Student: Which surface of the target, the MaoC family dehydratase from Sphingorhabdus lacus, does this 66-residue minibinder cover?

Tutor: Mainly the N-terminal loops and an adjoining strand, with some contact near the C-terminus. All structures and outcomes here are computed predictions about the interface, not measurements.

Student: The target sequence is: MAGRYFNQWKIGDTVVHEIRRTVTETDNLLFSVMTHNPQPLHIDAEAARASEFGQILVNGTFTFSLMVGLSVGDTTLGTLVANLGYDKLVMPKPVFIGDTLRAETEVVGLKDSKSRPGAGVVTFLHRCLNQRDELVCSCERSALLKRSETA

The starting binder is: GYRVEFYIDEKGRPSYIIEVKNADMSLEEFKKLVRKLRPDARSMSISYNKKTKTYTAFVIPKSDNQ

In silico complex, binder last:
Amino acid sequence: MAGRYFNQWKIGDTVVHEIRRTVTETDNLLFSVMTHNPQPLHIDAEAARASEFGQILVNGTFTFSLMVGLSVGDTTLGTLVANLGYDKLVMPKPVFIGDTLRAETEVVGLKDSKSRPGAGVVTFLHRCLNQRDELVCSCERSALLKRSETA
Amino acid sequence: GYRVEFYIDEKGRPSYIIEVKNADMSLEEFKKLVRKLRPDARSMSISYNKKTKTYTAFVIPKSDNQ
């Protein structure tokens, strides 16, 4: 567990997350079914082959969820009070089965919590990149983090 | 040069902060430095701040009970 407390972050801090994840057919199918997304682009190989993509398009919300999940272990694990929201979610490039994804997180905002003096709000810019270093997903995430007594 | 700071988290666990300000090294070189200084690291959070050219690592060492 290696999350940081609110007062241990500085604007401009960037973490390059170590874990990479190859997207599998199972990931995309299970996520799409579990979330009731029946778009043929995600679940029907015949329809996807006929599309402009020529193959199954990975559900963009799976990619979003994976991007945030890849960031947890070395940013907020053990220090998170709550997620407050997500803004500016974009998918600039498609993700396909077999792509290997990695994430980077930058601190772009810090705000003391007046209502919770033991906590503060960190705004993280999350970026997800594929094996060709192309940006496939990004968002800004507002997280309420615990404050350390000593830092 | 580098700076090392020690602290105890809210659960009583020891933690280390390793920092290089105005760094003239790559991320991989900094990771090697952290592993050399704390070969007992169980987990770590490593960041770079481009504005200050500062690498920072927060390191949780292995427990003696492990």

I'll name the binder's residues first, then their target partners. S45 hydrogen-bonds to target R4 and D74, I46 grazes R4 and T14 to V16, and F58 packs against R4 and Q8. Is S45T, I46V, F58H an improvement?

Tutor: No, it's predicted to be a large step backward, with no reliable binding pose. These modest changes all sit near target R4, but none can be singled out.

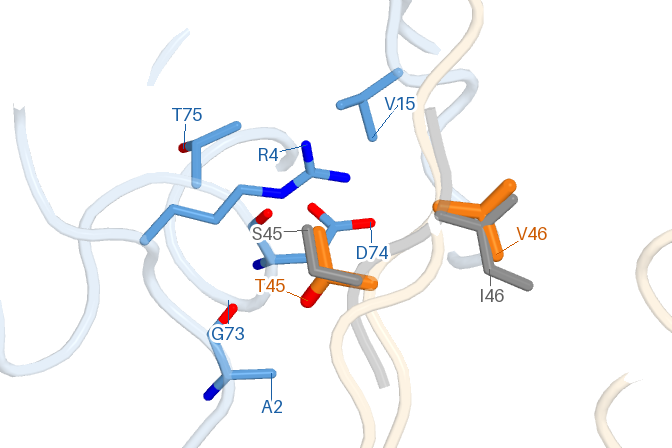
S45T and I46V near target R4, V15 and D74, overlaid on the earlier pose, with old side chains gray, new ones orange and target residues blue. Throughout, dashed lines are the polar contacts of just the one model drawn; the description keeps to bonds found in a majority of the models.

Student: Would R13Q, S45L, Y48E and F58L make the binder better? R13 has no lasting contact, and Y48 pairs backbones with target T14.

Tutor: Probably not; it looks far worse, and the complex is uncertain. Leucine lacks the hydroxyl of S45, which may matter in this polar spot.

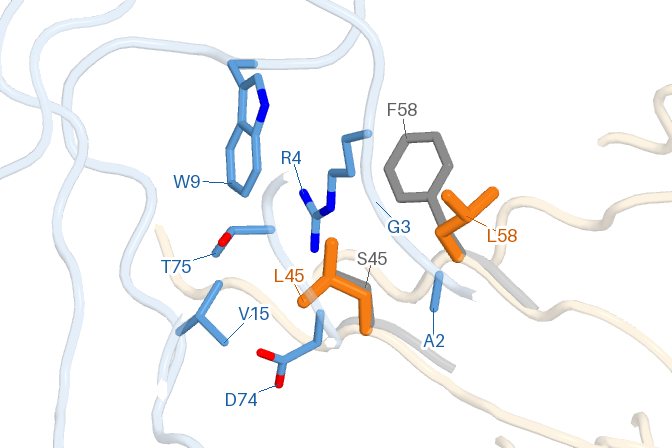
S45L and F58L near target R4 and D74, overlaid on the earlier pose.

Student: L27 rests on target V16, while M44 grazes A2 and D74, K50 grazes G12, and T56 grazes R4. What's the outcome of L27I, M44F, K50R and T56D?

Tutor: A predicted reduction in binding. Binder F6 and Y7 gain contacts at the target's tail, but I27 and F44 find no partner and S45 loses its bonds to target R4. D56 sits near target D13, where like charges probably repel.

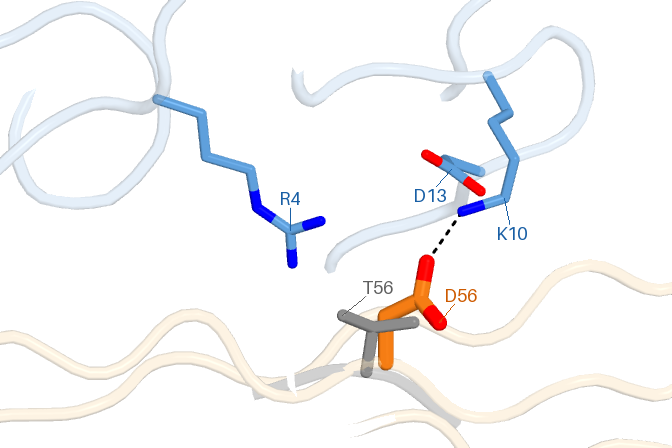
T56D with target R4, K10 and D13.

Student: Is L27R, Y48K, F58H, changing the residues on target V16, T14, R4 and Q8, predicted to be the better binder?

Tutor: No, predicted far worse. Without a dependable pose, there are no contacts to explain why.

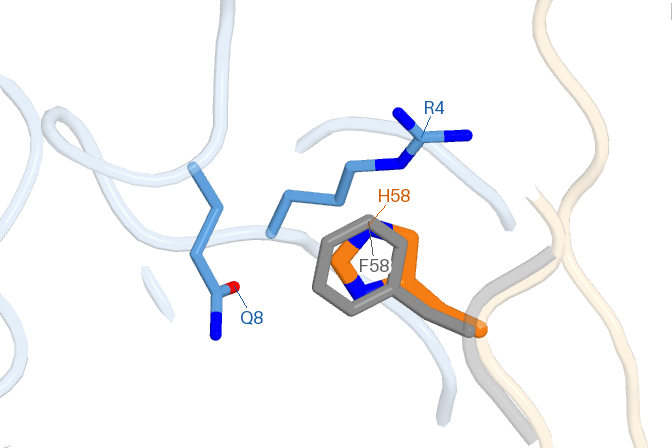
F58H near target R4 and Q8, overlaid on the earlier pose.

Student: Y7 hydrogen-bonds to target Q8. N49 bonds to I11's backbone and D13 and packs by G12, and K51 brushes I11. How do Y7K, N49M and K51R alter recognition?

Tutor: Predicted recognition worsens sharply, leaving no clear pose. Methionine cannot reproduce the hydrogen bonds of N49's amide, one plausible cause.

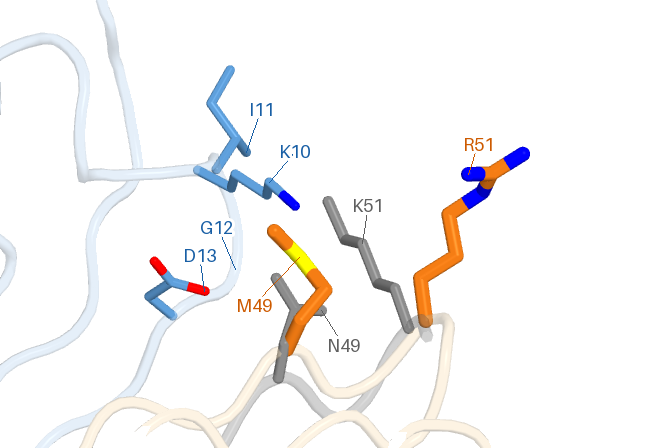
N49M and K51R near target I11, G12 and D13, overlaid on the earlier pose.

Student: F6 has no stable contact, and I46 and F58 lie by target R4. Is F6K, I46V, F58H an improvement?

Tutor: Yes, a predicted improvement, and it becomes the running best. H58 keeps the packing and adds hydrogen bonds to target Q8 and G3's backbone, which phenylalanine's ring cannot make. K6 pairs backbones with target A151, and binder Y7 trades its Q8 bond for packing on S148 to T150. Yet I46V and F58H fared badly alongside S45T, so context seems to matter.

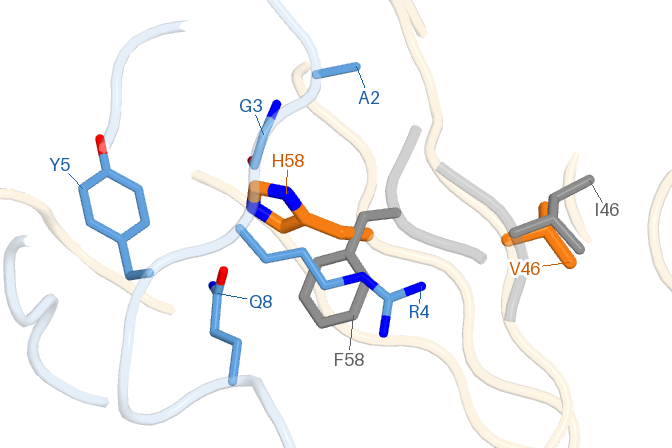
F58H and I46V with target G3, R4 and Q8.

Student: D9 bonds to and packs on target Y5, while V46 and K50 make only glancing contacts. Would D9F, V46D and K50R help?

Tutor: Probably not; it looks worse. F9 keeps the packing but loses the hydrogen bond, and D46 puts a negative charge near target E18. Either could contribute, as could binder Y7 leaving target S148 and E149.

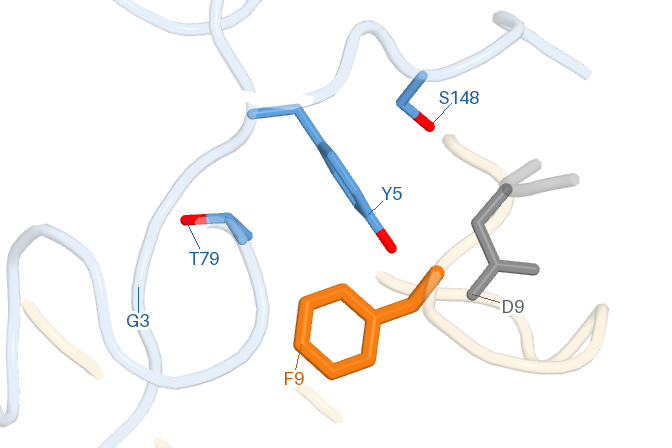
D9F with target Y5 and S148.

Student: Y7 packs on target Q8 and S148 to T150, L27 now has no steady partner, and S45 bonds to R4 and D74. What's the outcome of Y7F, L27R and S45T?

Tutor: A predicted improvement, and all three are carried forward. F7 keeps the same packing, so the hydroxyl seems unnecessary. R27 grazes target V16, and T45 keeps the backbone bond to R4 and packing on D74. With some contacts lost, the gain has no obvious source.

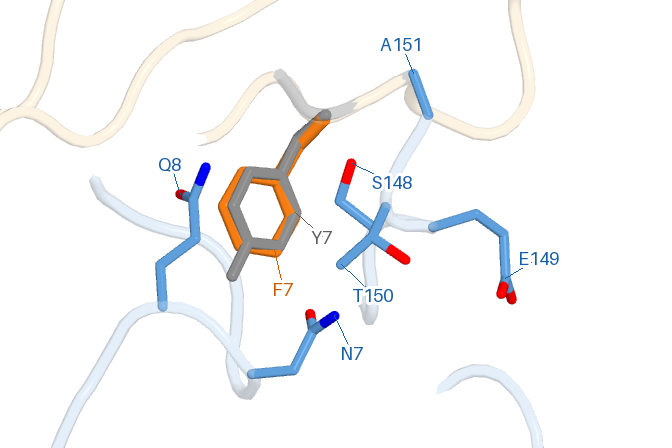
Y7F with target Q8, S148, E149 and T150.

Student: S15 bonds to target Q8, E19 forms a salt bridge with K10, and N49 holds I11 and D13. Is S15D, E19M, N49K predicted to be better?

Tutor: No, predicted far worse, with no convincing complex. Losing the salt bridge and the amide together may remove too much polar anchoring.

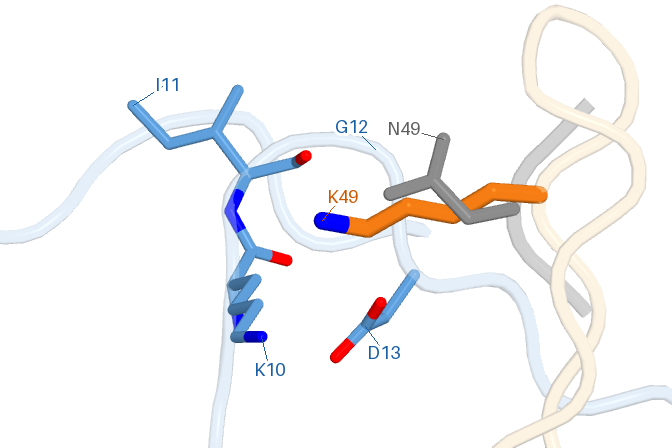
N49K near target I11, G12 and D13, overlaid on the earlier pose.

Student: V4 and L33 have no steady partners, F7 lies on the target's tail, and E19 pairs with K10. How do V4T, F7Y, E19T and L33F alter recognition?

Tutor: It worsens greatly in the prediction, and the pose is unresolved. Threonine cannot supply E19's charge, though the other mutations may share the blame.

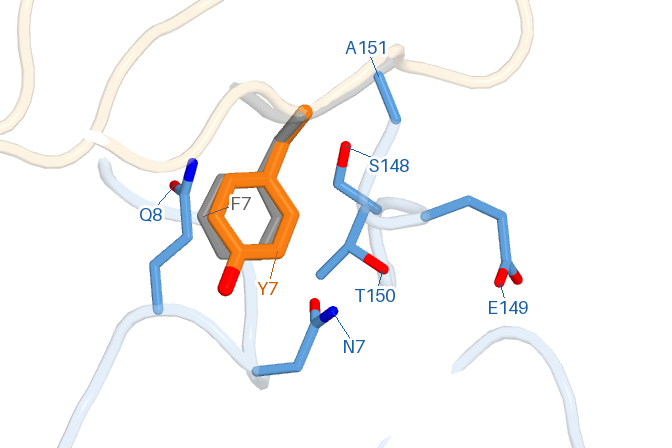
F7Y near target Q8, E149 and T150, overlaid on the earlier pose.

Student: E10 forms a salt bridge with target K146, and R13 brushes Y5. Is F7A, E10D, R13H, E19K an improvement over the running best?

Tutor: No, it's a large predicted step backward, without a trustworthy pose. Alanine removes the ring that packed on the tail, and K19 would probably repel target K10.

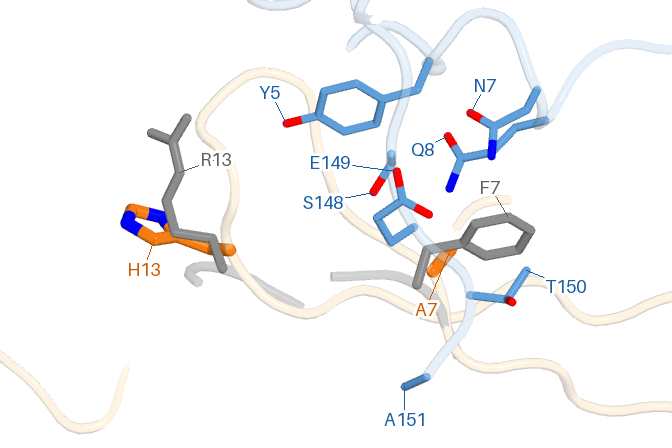
F7A and R13H near target Y5, Q8 and T150, overlaid on the earlier pose.

Student: I8's backbone bonds to target S148 and E149, I17 packs on Q8, and Y48 pairs with T14. Would I8L, I17V and Y48R make the binder better?

Tutor: Probably not; it looks worse. L8 loses the S148 bond, while V17 and R48 keep their contacts. Isoleucine's branching favors a strand, so leucine may hold this pairing less well.

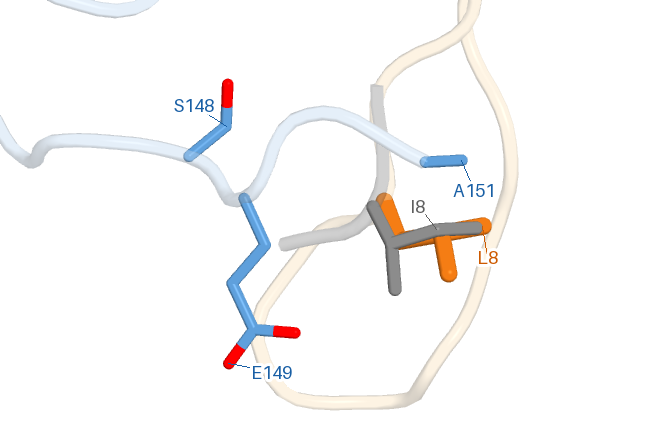
I8L with target S148, E149 and A151.

Student: What's the outcome of E10D, I17L and Y48K, at the contacts with target K146, Q8 and T14?

Tutor: No meaningful shift is predicted, so the running best stays. The shorter D10 loses its salt bridge, suggesting that link is dispensable here. L17 still packs on target Q8, and K48 still pairs with T14, a backbone contact that needs no particular side chain.

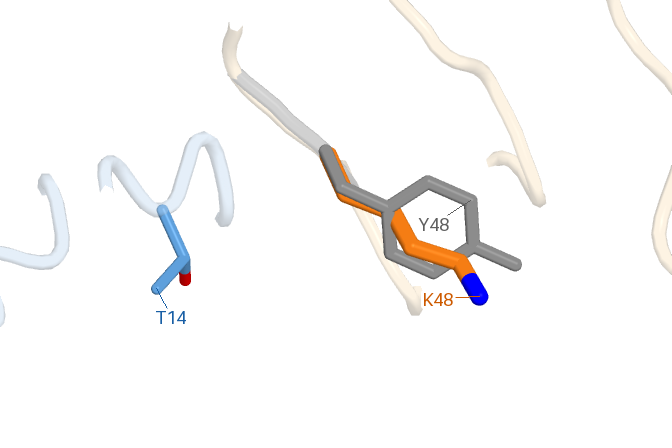
Y48K with target T14.

Student: D9 bonds to target Y5 and S148, I17 packs on Q8, and V46 and T56 skim R4. Is D9Y, I17T, V46Q, T56D predicted to be better?

Tutor: No, predicted far worse. Y9 only packs on target Y5, and T17 hardly reaches Q8. D56 gains a salt bridge with target R4 but again sits near D13. The lost bonds, thinner packing and repulsion probably outweigh that gain.

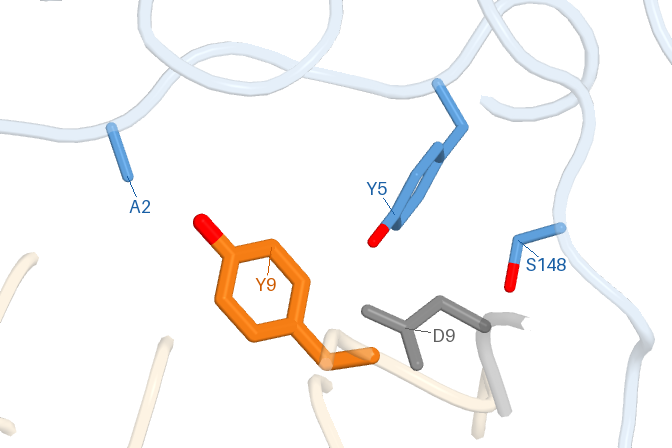
D9Y with target Y5 and S148.

Student: I17 packs on target Q8, I60 grazes A2, and M25 and K36 have no lasting contacts. How do I17L, M25L, K36R and I60V alter recognition?

Tutor: Predicted recognition improves, making this the running best. The mutated positions keep much the same contacts, and binder N49 regains packing on target D13. That explains little; subtle effects on the binder's fold are possible.

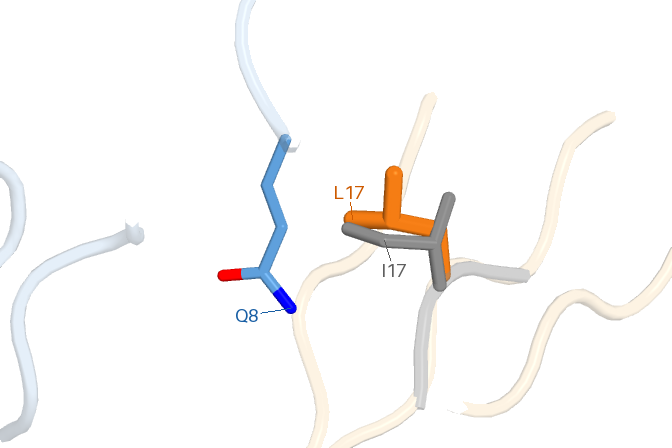
I17L with target Q8.

Student: E10 pairs with target K146, S43 touches M1 and bonds to A2, Y48 pairs with T14, and H58 holds R4 and Q8. Is E10Y, S43F, Y48L, H58N an improvement?

Tutor: No, it's a predicted step backward. Y10 finds target A2, L77 and G78, and N58 bonds to R4 and Q8, but F43 loses the A2 bond. Binder K6, F7 and I8 all lose contacts with the target's tail, a likely cost.

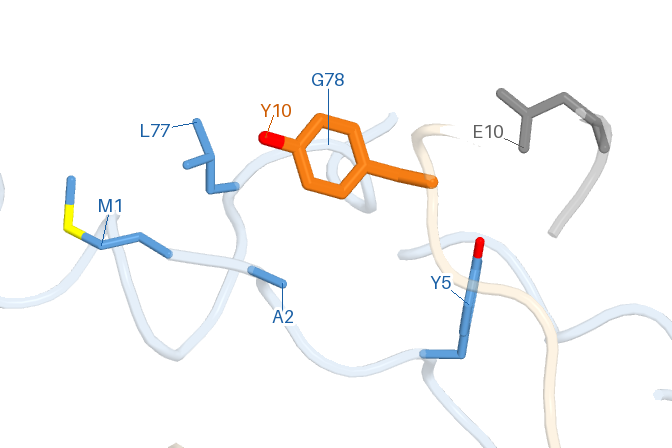
E10Y with target A2, L77 and G78, the old binder overlaid on the new pose.

Student: K6 pairs with target A151, N49 holds I11 to D13, and H58 bonds to Q8. Would K6W, N49L and H58Y help?

Tutor: Probably not; it looks far worse, with no credible pose. Leucine removes N49's hydrogen bonding, and the larger rings might crowd the interface.

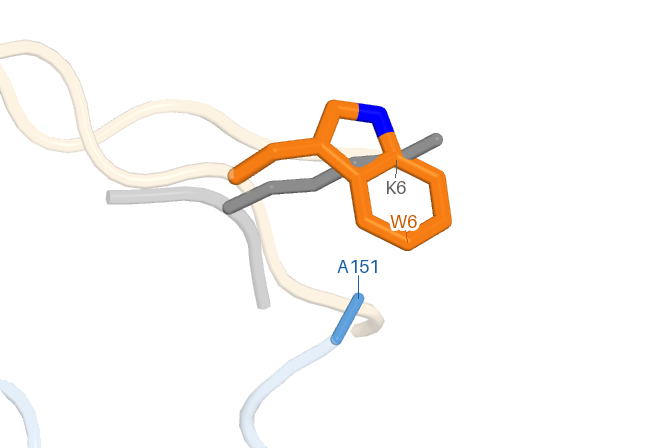
K6W near target A151, overlaid on the earlier pose.

Student: F7 packs on target N7, Q8, E149 and T150, L17 on Q8, and K31 forms a salt bridge with E18. What's the outcome of F7Y, L17F and K31R?

Tutor: A large predicted reduction. Y7 shifts to target Y5 and T150, F17 touches R4 and Q8, and R31 loses the salt bridge. Binder I8, D9 and S15 lose hydrogen bonds, suggesting the extra bulk displaces the sheet.

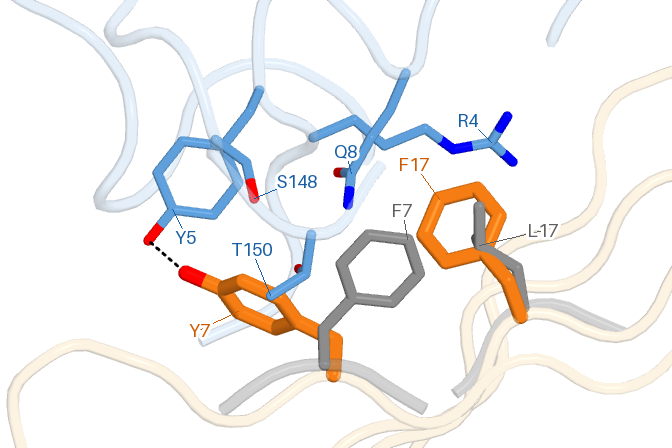
F7Y and L17F with target R4, Y5, Q8 and T150, the old binder overlaid on the new pose.

Student: E19 pairs with target K10, while F30 and V34, in the helix, have no steady target contact. Is E19T, F30A, V34A predicted to be better?

Tutor: No, predicted far worse, and the binder's placement is uncertain. The salt bridge cannot form, and the alanines may hollow out the binder's core.

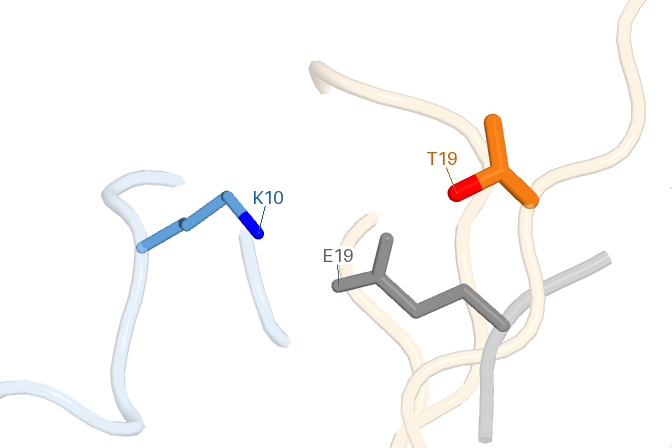
E19T near target K10, overlaid on the earlier pose.

Student: Which design is best overall?

Tutor: The one combining F6K, Y7F, I17L, M25L, L27R, K36R, S45T, I46V, F58H and I60V. It is predicted to bind far better than the start, with a confidently modelled interface.

Its sequence is: GYRVEKFIDEKGRPSYLIEVKNADLSREEFKKLVRRLRPDARSMTVSYNKKTKTYTAHVVPKSDNQ

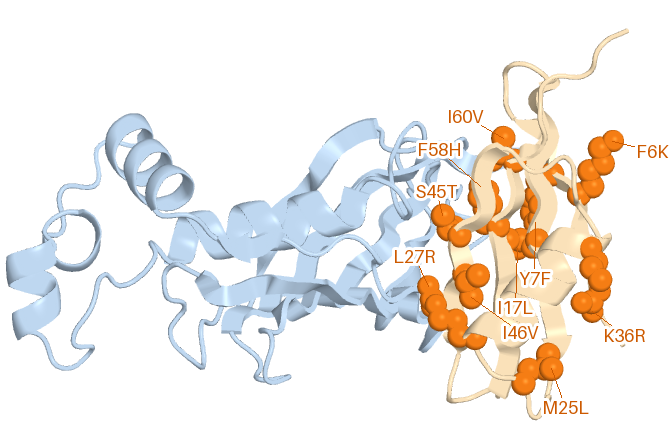
The whole final complex, with the target pale blue, the binder pale orange and side chains that differ from the start as orange spheres.

Student: What does this target want from a binder?

Tutor: The predictions favor backbone pairing at two sites: binder K6 and I8 with target A151 and E149, and Y48 with T14, where the side chain can vary. They favor phenylalanine at 7 against the tail, and a medium aliphatic residue at 17 on target Q8.

The target's N-terminal region suits polar partners: binder D9 for Y5, S15 and H58 for Q8, and small hydroxyl residues at 43, 45 and 47 around A2, R4 and D74. Binder N49 holds target I11 to D13, E19 meets K10, and R27 and K31 meet E18.

Every design replacing binder N49 or E19 is predicted to be far worse, so keep both. Avoid aspartate at binder 46 or 56, near the target's acids, and aromatics at 9 or 17. Since the mutations always come in groups, each preference remains an inference.